The target is the ribonuclease P protein component from Candidatus Paracaedibacteraceae.

Target sequence: MLRRLTKRKEFIKVAQDGVYCPAATLIVQLLIPCSIEETTGIGFTASRRVGNAVRRNRAKRRLREIVRLILPELAIPNCDIVIIAKAATVDAPFENLKRDFAYALRKCMKEATK

Starting binder sequence: DEEEELEIEILFAIAQGLIRDFNELIDLLKSDDPDSEEIRRRARKVKRKFNKFMFFLFFIFFDEDGEDELEFFEEMALEEELNQ

The two are predicted to dock like this:
């Protein structure tokens, strides 16, 4: 079961206390353990470089879809995840978004569990 | 724009934490008998937070989003594959 991060303080906590991994089409931030026990949280933000509200919403919709497809296939502990949309997120091939999310999340997971 | 304000708020929160961590390291160094493992631990914490602060500073204000660093790591991974 996935929880959505919606409050500013939740995004601040993940950014402050978590790890991050940039990729070509997105940035992943990861905080372990998740803020609410046994419930992975997922949040989406867009860089100022993404553009207007239409472009920001498009980027976030694309990121929500790749999370839905990829995250269930990954055996990861419960955590809080924030995905930051970049300018490239809006129009990059969908397969690049999937590749980048899976790679960046795994890299974050490796860093957070050292 | 609320998301742009959030970006700045995050940057300042990281900066405030960095300043606090750095001051705590300095206080440890000033104590009578500082533990070397604690010095190492706090120094690594400061270093990681400084790197995070600089990354987001450049990302937010200068459109530097880690692409050069990513290309570097990809080149190193490719070189390892070719050396098999």
């Amino acid at each position: 079961m996935l929880r959505r991060l919606t409050k500013r303080k939740e995004f601040i906590k993940v950014a402050q206390d978590g790890v991050y991994c940039p990729a070509a089409t997105l940035i992943v931030q990861l905080l372990i353990p998740c803020s609410i026990e046994e419930t992975t949280g997922i949040g989406f933000t867009a860089s100022r470089r993404v553009g207007n509200a239409v472009r920001r919403n498009r980027a976030k919709r694309r990121l929500r879809e790749i999370v839905r497809l990829i995250l269930p296939e990954l055996a990861i502990p419960n955590c809080d995840i924030v995905i930051i949309a970049k300018a490239a997120t809006v129009d990059a091939p969908f397969e690049n978004l999937k590749r980048d999310f899976a790679y960046a999340l795994r890299k974050c997971m490796k860093e957070a569990t050292k | 724009d609320e998301e742009e304000e959030l970006e700045i708020e995050i940057l300042f929160a990281i900066a405030q934490g960095l300043i606090r961590d750095f001051n705590e390291l300095i206080d440890l160094l000033k104590s009578d008998d500082p533990d070397s493992e604690e010095i190492r631990r706090r120094a690594r914490k400061v270093k990681r937070k400084f790197n995070k602060f600089m990354f987001f500073l450049f990302f937010i204000f200068f459109d530097e989003d880690g692409e050069d660093e990513l290309e570097f790591f990809e080149e190193m991974a490719l070189e390892e594959e070719l050396n098999q």

All structures and binding effects here are computed, not measured.

## Trial 1

The binder takes aspartate in place of Glu7, leucine in place of Phe56, glutamate in place of Asp63 and aspartate in place of Glu67. Glu7 pairs with target Arg48, Phe56 lies against target Tyr20 and Ile84, Asp63 meets target Arg49, and Glu67 has no steady partner.

This form is predicted to perform far worse than the template, initially the starting design. No reliable binding mode emerges. The charges are unchanged, so side-chain reach or the missing ring may matter.

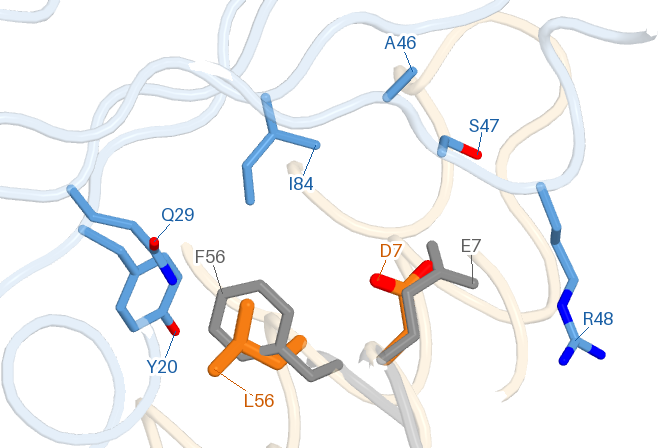
Leucine for Phe56 and aspartate for Glu7, overlaid on the template pose near target Tyr20, Arg48 and Ile84, with old side chains gray, new ones orange and target residues blue. Dashes in these pictures mark polar contacts in a single prediction; the text follows the consensus of the predictions, so the two can differ.

## Trial 2

The swaps are glutamine in place of Ile10, proline in place of Lys49, methionine in place of Phe61 and arginine in place of Asp63. Ile10 touches target Ile12 and Ala15, Phe61 and Asp63 contact target Arg49, and Lys49 is free.

If tested, this variant should come out far behind the template. Its placement is uncertain. Proline may disrupt the binder's second helix, and Arg63 may repel target Arg49.

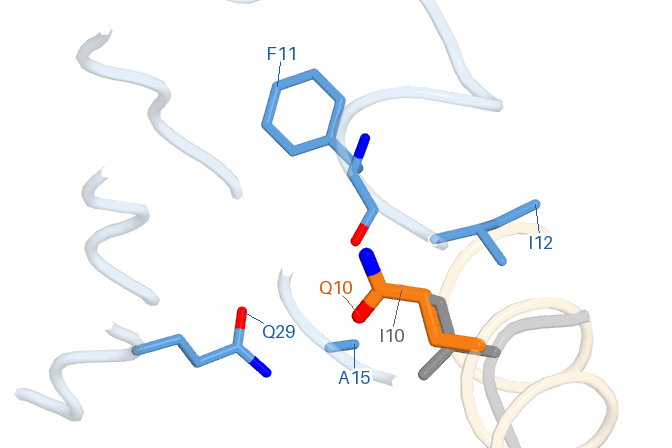
Glutamine for Ile10, overlaid on the template pose near target Ile12 and Ala15.

## Trial 3

This trial puts methionine in place of Leu6, leucine in place of Phe55, arginine in place of Phe61 and threonine in place of Asp63. Leu6 rests on target Arg8, Phe11 and Ile12, and Phe55 on target Tyr20, Pro22 and Ile27. The other two meet target Arg49.

With these swaps, the binder is expected to underperform the template badly. No convincing complex forms, perhaps because two packing sites change while positive charge is added beside target Arg49.

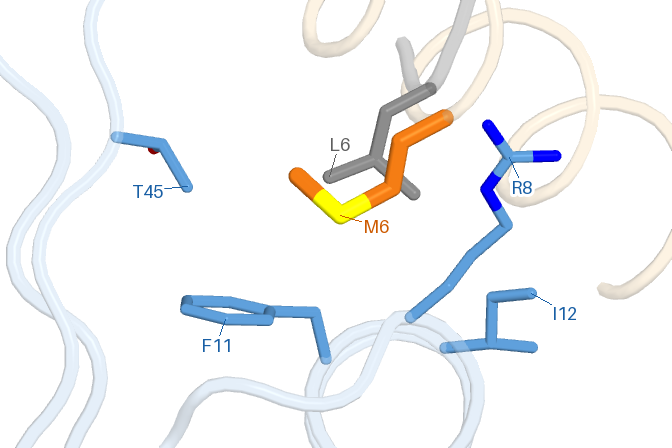
Methionine for Leu6, with target Arg8, Phe11 and Ile12.

## Trial 4

The binder receives arginine in place of Glu3, glutamine in place of Glu7, and leucine in place of both Ile14 and Phe56. Glu3 forms salt bridges with target Arg56 and Lys60, and Ile14 grazes target Ala15 and Gln16. Glu7 still holds target Arg48, and Phe56 target Tyr20 and Ile84.

The modelled performance is far worse than the template's, with no dependable pose. Reversing the charge at binder position 3 plausibly turns attraction into repulsion.

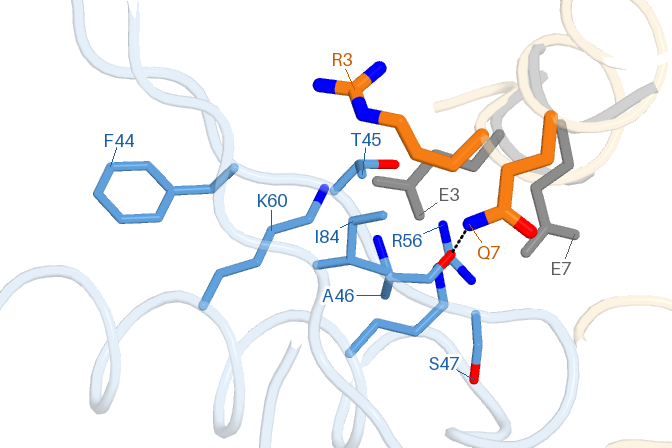
Arginine for Glu3 and glutamine for Glu7, with target Ser47, Arg56 and Lys60.

## Trial 5

The swaps are glutamate in place of both Ile8 and Phe61, methionine in place of Asp65 and tryptophan in place of Gly66. Ile8 brushes target Arg48, Phe61's backbone hydrogen-bonds to target Arg49, Asp65 pairs with target Lys86, and Gly66 has no steady contact.

This variant should come out about level with the template, which stays. Glu8 gains a salt bridge to target Arg48 and Glu61 keeps the backbone bond. Met65 and Trp66 find no partner, and Phe56 leaves target Ile84. Gains and losses may cancel.

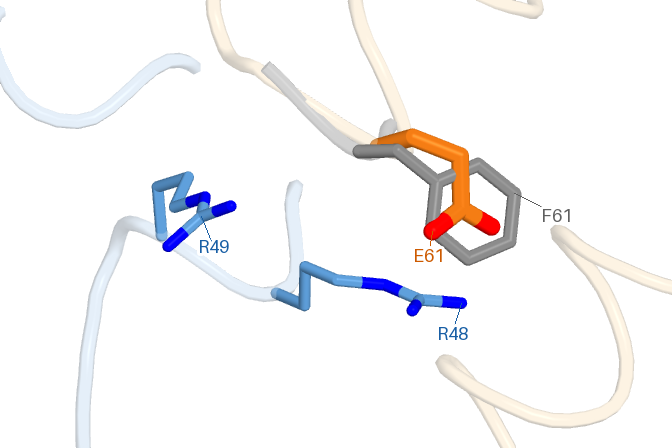
Glutamate for Phe61, with target Arg48 and Arg49.

## Trial 6

Here the binder has glutamine in place of Glu2, methionine in place of Phe56, valine in place of Phe61 and leucine in place of Asp63. Glu2's backbone bonds to target Arg8, Phe56 covers target Tyr20 and Ile84, and the last two contact target Arg49.

The binder is predicted to underperform the template by a wide margin. Gln2 keeps its bond, and Leu63 bonds to target Arg49 as Val61 lets go. Met56 only skims target Gln29, so lost aromatic packing is a likely contributor.

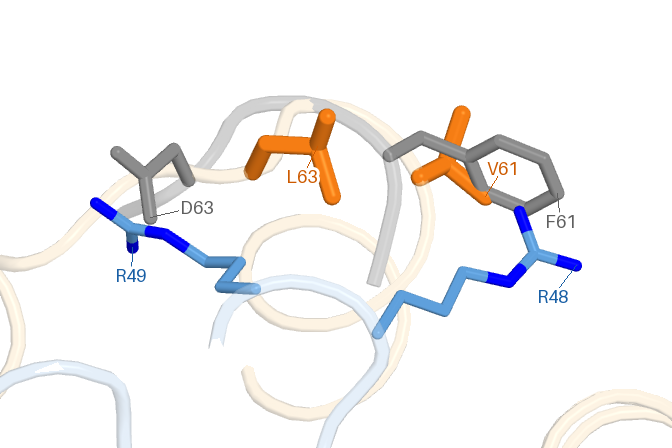
Leucine for Asp63 and valine for Phe61, with target Arg48 and Arg49.

## Trial 7

This trial puts glutamine in place of Glu7, methionine in place of Ala13, asparagine in place of Phe55 and isoleucine in place of Gly66. Glu7 engages target Arg48, Ala13's backbone bonds to target Gln16, Phe55 covers target Tyr20, Pro22 and Ile27, and Gly66 is free.

Against the target, this form is computed to perform far worse than the template. It finds no settled position. Polar Asn55 probably suits its hydrophobic patch poorly.

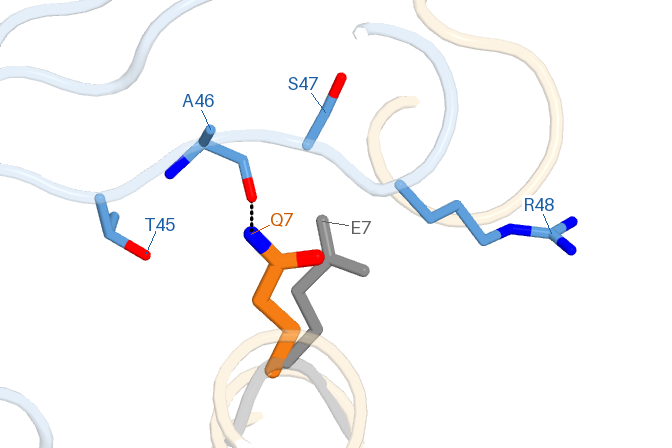
Glutamine for Glu7, with target Thr45, Ser47 and Arg48.

## Trial 8

The binder takes valine in place of Glu3, arginine in place of Leu6, and leucine in place of both Phe62 and Phe73. Glu3 pairs with target Arg56 and Lys60, and Leu6 sits against target Arg8, Phe11 and Ile12. Phe62 grazes target Arg49, while Phe73 has no steady contact.

If tested, it should fall far behind the template. The docking is unreliable, possibly because an acid disappears and a positive charge replaces nonpolar packing beside target Arg8.

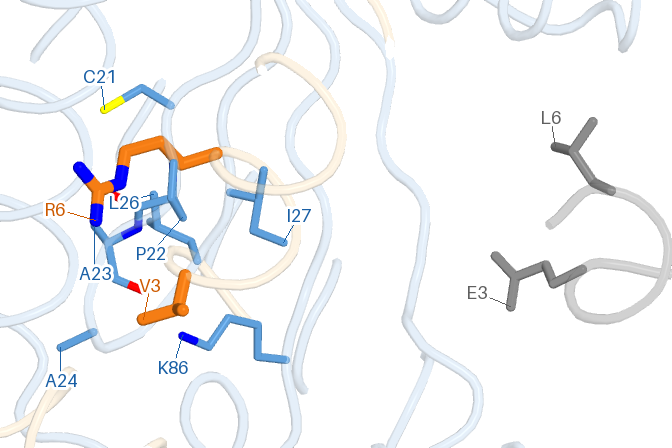
Arginine for Leu6 and valine for Glu3, overlaid on the template pose, with target Pro22, Ile27 and Lys86.

## Trial 9

The swaps are valine in place of Glu2, leucine in place of Glu4, glutamate in place of Phe59 and arginine in place of Leu70. Glu2 contacts target Arg8, Glu4 meets target Arg48, and Phe59 spans target Ile27, Ser47, Ile84 and Lys86. Leu70 is free.

With these changes, the binder is expected to underperform the template heavily. Val2 and Leu4 make only glancing contact, and Glu59 retains just target Ile27. Binder Glu64 takes over Asp65's salt bridge to target Lys86, but that seemingly cannot offset the lost packing.

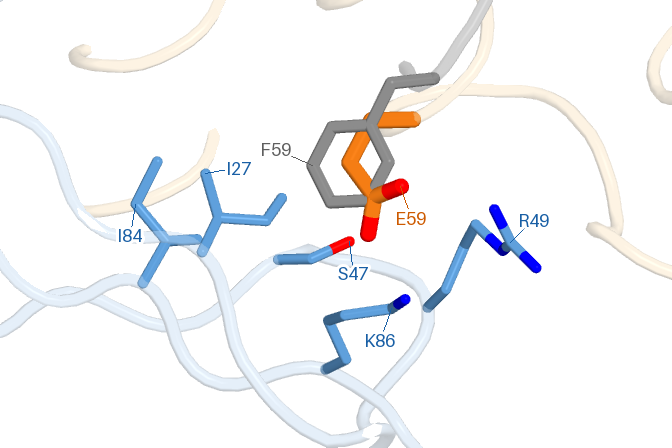
Glutamate for Phe59, with target Ile27, Ile84 and Lys86.

## Trial 10

The binder receives aspartate in place of both Glu2 and Glu3, tyrosine in place of Glu7 and glycine in place of Asp32. The three glutamates contact, in order, target Arg8, target Arg56 and Lys60, and target Arg48. Asp32 has no steady partner.

This form is predicted to perform better than the template and replaces it, carrying all four swaps forward. Asp2 now pairs with target Arg48. Asp3 keeps the bridge to target Lys60 and hydrogen-bonds to the backbone of target Ala46. Tyr7 packs and hydrogen-bonds along target Thr45 to Ser47, and Gly32 stays free. Shorter acids and a hydroxyl-bearing ring may fit this strand and loop more closely, though no swap is isolated.

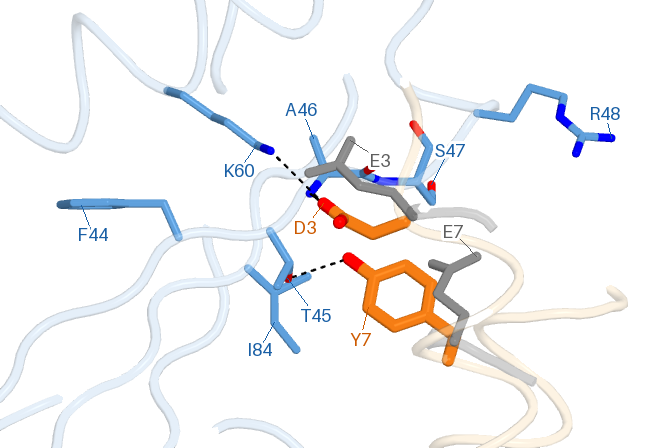
Aspartate for Glu3 and tyrosine for Glu7, with target Thr45, Ala46, Ser47 and Lys60.

## Trial 11

This trial puts methionine in place of the binder's Ile10, Ile14, Arg48 and Phe55. Ile10 touches target Ile12 and Ala15, Ile14 grazes target Ala15 and Gln16, Arg48 brushes target Glu111, and Phe55 covers target Tyr20, Pro22 and Ile27.

The variant should come out ahead of the template, and it becomes the new one with all four methionines. The pose shifts. Met10 rests on target Ala15, Met14 on target Ala15 and Tyr20, Met48 on target Val19, and Met55 on target Tyr20 and Pro22. Flexible nonpolar chains may jointly follow this surface better.

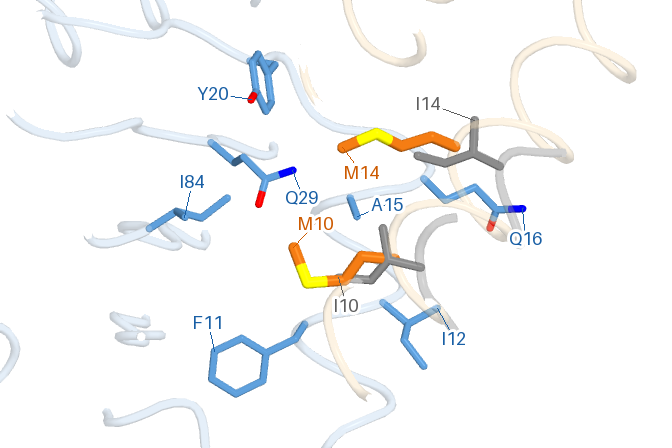
Methionine for Ile10 and Ile14, with target Ile12, Ala15 and Tyr20.

## Trial 12

The swaps are leucine in place of Asp1, aspartate in place of Glu4, arginine in place of Lys49 and glutamate in place of Ile60. Asp1's backbone bonds to target Arg56, and Ile60's to target Arg49. Glu4 engages target Ser47, Arg48 and Arg49, while Lys49 skims target Gln16 and Asp17.

The binder is predicted to underperform the template. In a shifted pose, Leu1 reaches target Arg8 and Phe11, binder Arg49 bonds to target Asp17 and Gly18, and Glu60 pairs with target Arg48. However, Asp4 hardly makes contact and Asp2 loses its packing on target Ser47 and Arg48, which may outweigh those gains.

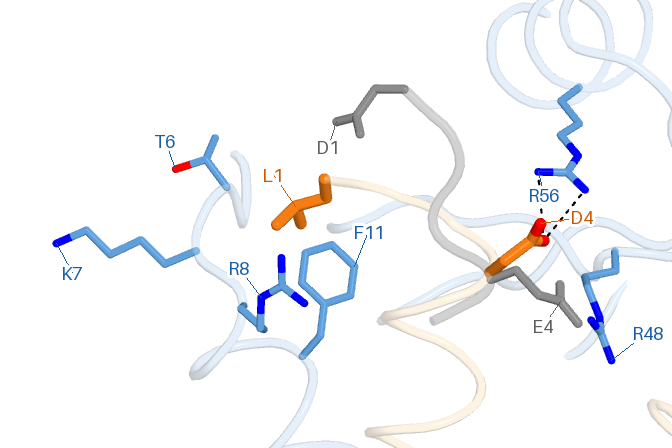
Leucine for Asp1 and aspartate for Glu4, with the old binder overlaid on the new pose near target Arg8, Arg48 and Arg56.

## Trial 13

The binder takes lysine in place of Leu6, serine in place of Met10, tyrosine in place of Phe56 and histidine in place of Phe59. Leu6 touches target Arg8 and Phe11, Met10 target Ala15, and Phe56 target Tyr20 and Ile84. Phe59 spans target Ile27, Arg49, Ile84 and Lys86.

The computed performance is far worse than the template's, and no trustworthy pose appears. Every swap adds polarity at a packing site, which probably undermines hydrophobic burial.

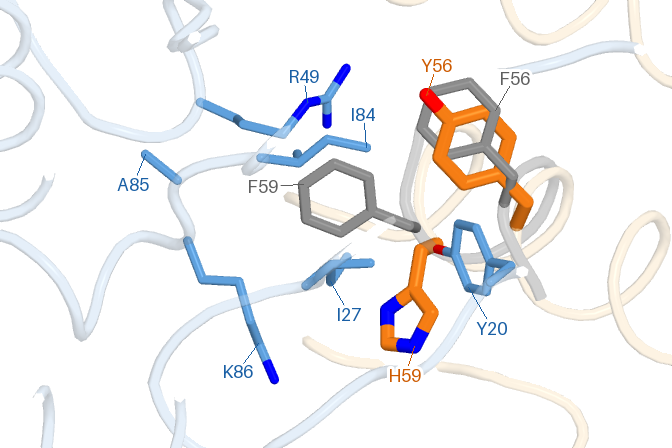
Histidine for Phe59 and tyrosine for Phe56, overlaid on the template pose near target Tyr20, Ile27 and Ile84.

## Trial 14

Here the binder has aspartate in place of Glu5, asparagine in place of Lys52, and tyrosine in place of both Phe59 and Ile60. Glu5 grazes target Arg8, and Lys52 bonds to the backbone of target Ala15, Gln16 and Gly18. Phe59 packs around target Ile27 and Ile84 and, like Ile60, bonds to target Arg49.

If tested, this variant should trail the template by far. Asp5 bonds to target Arg8, but Asn52 contacts only target Tyr20. Tyr59 trades target Ile27 and Ile84 for a bond to target Ala85, and Tyr60 hardly engages. Losing lysine's reach and phenylalanine's packing may both hurt.

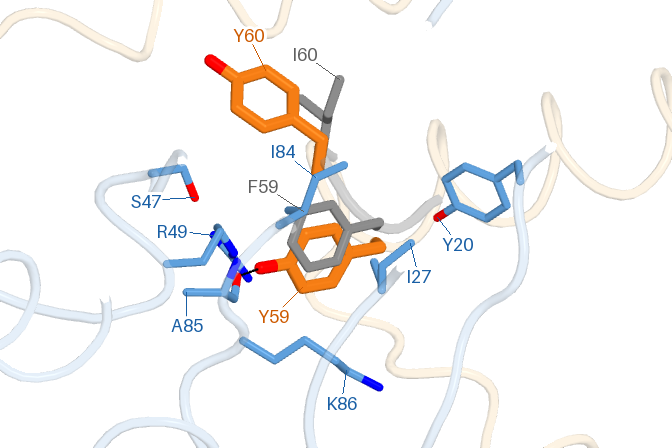
Tyrosine for Phe59 and Ile60, with target Ile27, Arg49 and Ala85.

## Trial 15

The swaps are isoleucine in place of Leu6, leucine in place of both Met10 and Phe59, and alanine in place of Gln16. Leu6 meets target Arg8 and Phe11, Met10 target Ala15, and Phe59 the patch around target Ile27 and Ile84. Binder Gln16 brushes target Gln16.

The binder is expected to underperform the template severely, with no well-defined complex. The packing residues remain nonpolar, suggesting that shape also matters.

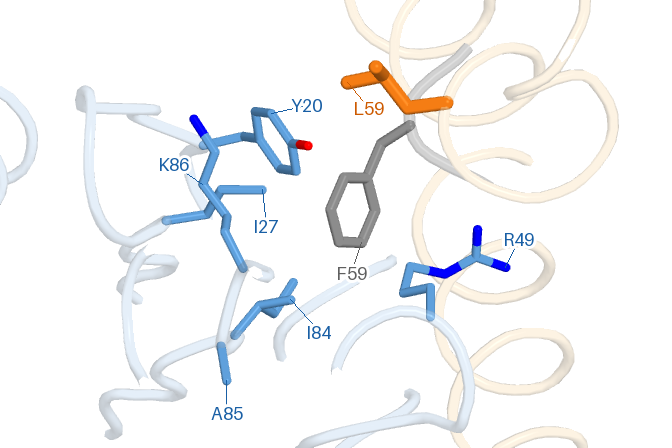
Leucine for Phe59, overlaid on the template pose near target Ile27, Ile84 and Lys86.

## Trial 16

This trial puts glutamate in place of Asp3, phenylalanine in place of Met14, tyrosine in place of Met48 and valine in place of Ile60. Asp3 grips target Thr45, Ala46 and Lys60, and Met14 touches target Ala15 and Tyr20. Met48 meets target Val19, and Ile60 target Arg49.

This form is predicted to perform far worse than the template. Glu3 keeps the salt bridge but loses its packing and backbone-to-backbone bond, Phe14 leaves target Ala15, and Val60 disengages. Tyr48 gains target Tyr20 and Glu111, apparently too little to compensate.

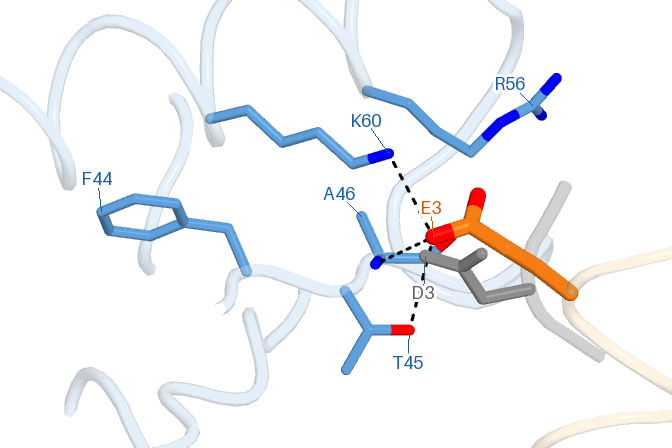
Glutamate for Asp3, with target Thr45, Ala46 and Lys60.

## Trial 17

The binder receives glutamate in place of Asp3, asparagine in place of Glu5, phenylalanine in place of Glu9 and methionine in place of Phe59. Asp3 holds target Thr45, Ala46 and Lys60, and Glu5 skims target Arg8. Glu9 pairs with that arginine and touches target Ile12, while Phe59 covers target Ile27 and Ile84.

If tested, it should come out far behind the template. Its position is unresolved. Removing two acids near target Arg8 and the ring at binder position 59 could each contribute.

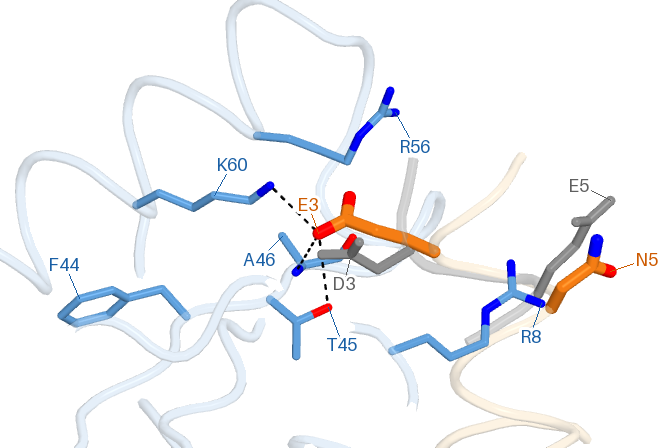
Glutamate for Asp3 and asparagine for Glu5, with target Arg8, Ala46 and Lys60.

## What the target wants

The best predicted design comes from trial 11, retains the swaps of trial 10, and has a confidently modelled interface.

Final binder sequence: DDDEELYIEMLFAMAQGLIRDFNELIDLLKSGDPDSEEIRRRARKVKMKFNKFMMFLFFIFFDEDGEDELEFFEEMALEEELNQ

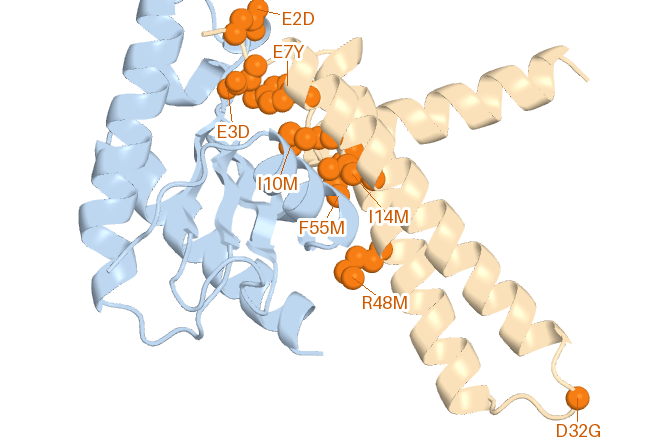
The final complex, with the target pale blue, the binder pale orange and side chains changed from the start as orange spheres.

Because the swaps come in groups, individual preferences are inferences. The predictions favor an acidic binder N-terminus: Asp2 at target Arg48, Asp3 at target Ala46 and Lys60, Glu4 at target Ser47 and Arg49, and Glu9 at target Arg8. Binder Tyr7 adds a ring and a hydrogen bond at target Thr45.

They also favor fitted nonpolar packing, with Leu6 on target Phe11 and methionines at binder positions 10, 14, 48 and 55 over target Ala15, Val19, Tyr20 and Pro22. Binder Phe56 and Phe59 cover target Tyr20, Ile27 and Ile84, while the long Lys52 reaches the backbone of target Ala15, Gln16 and Gly18.

The predictions discourage positive charge at binder positions 3 and 6, polar residues at packing sites, and lengthening Asp3. Every variant that replaces Leu6, Phe56 or Phe59, even conservatively, is predicted to fare far worse.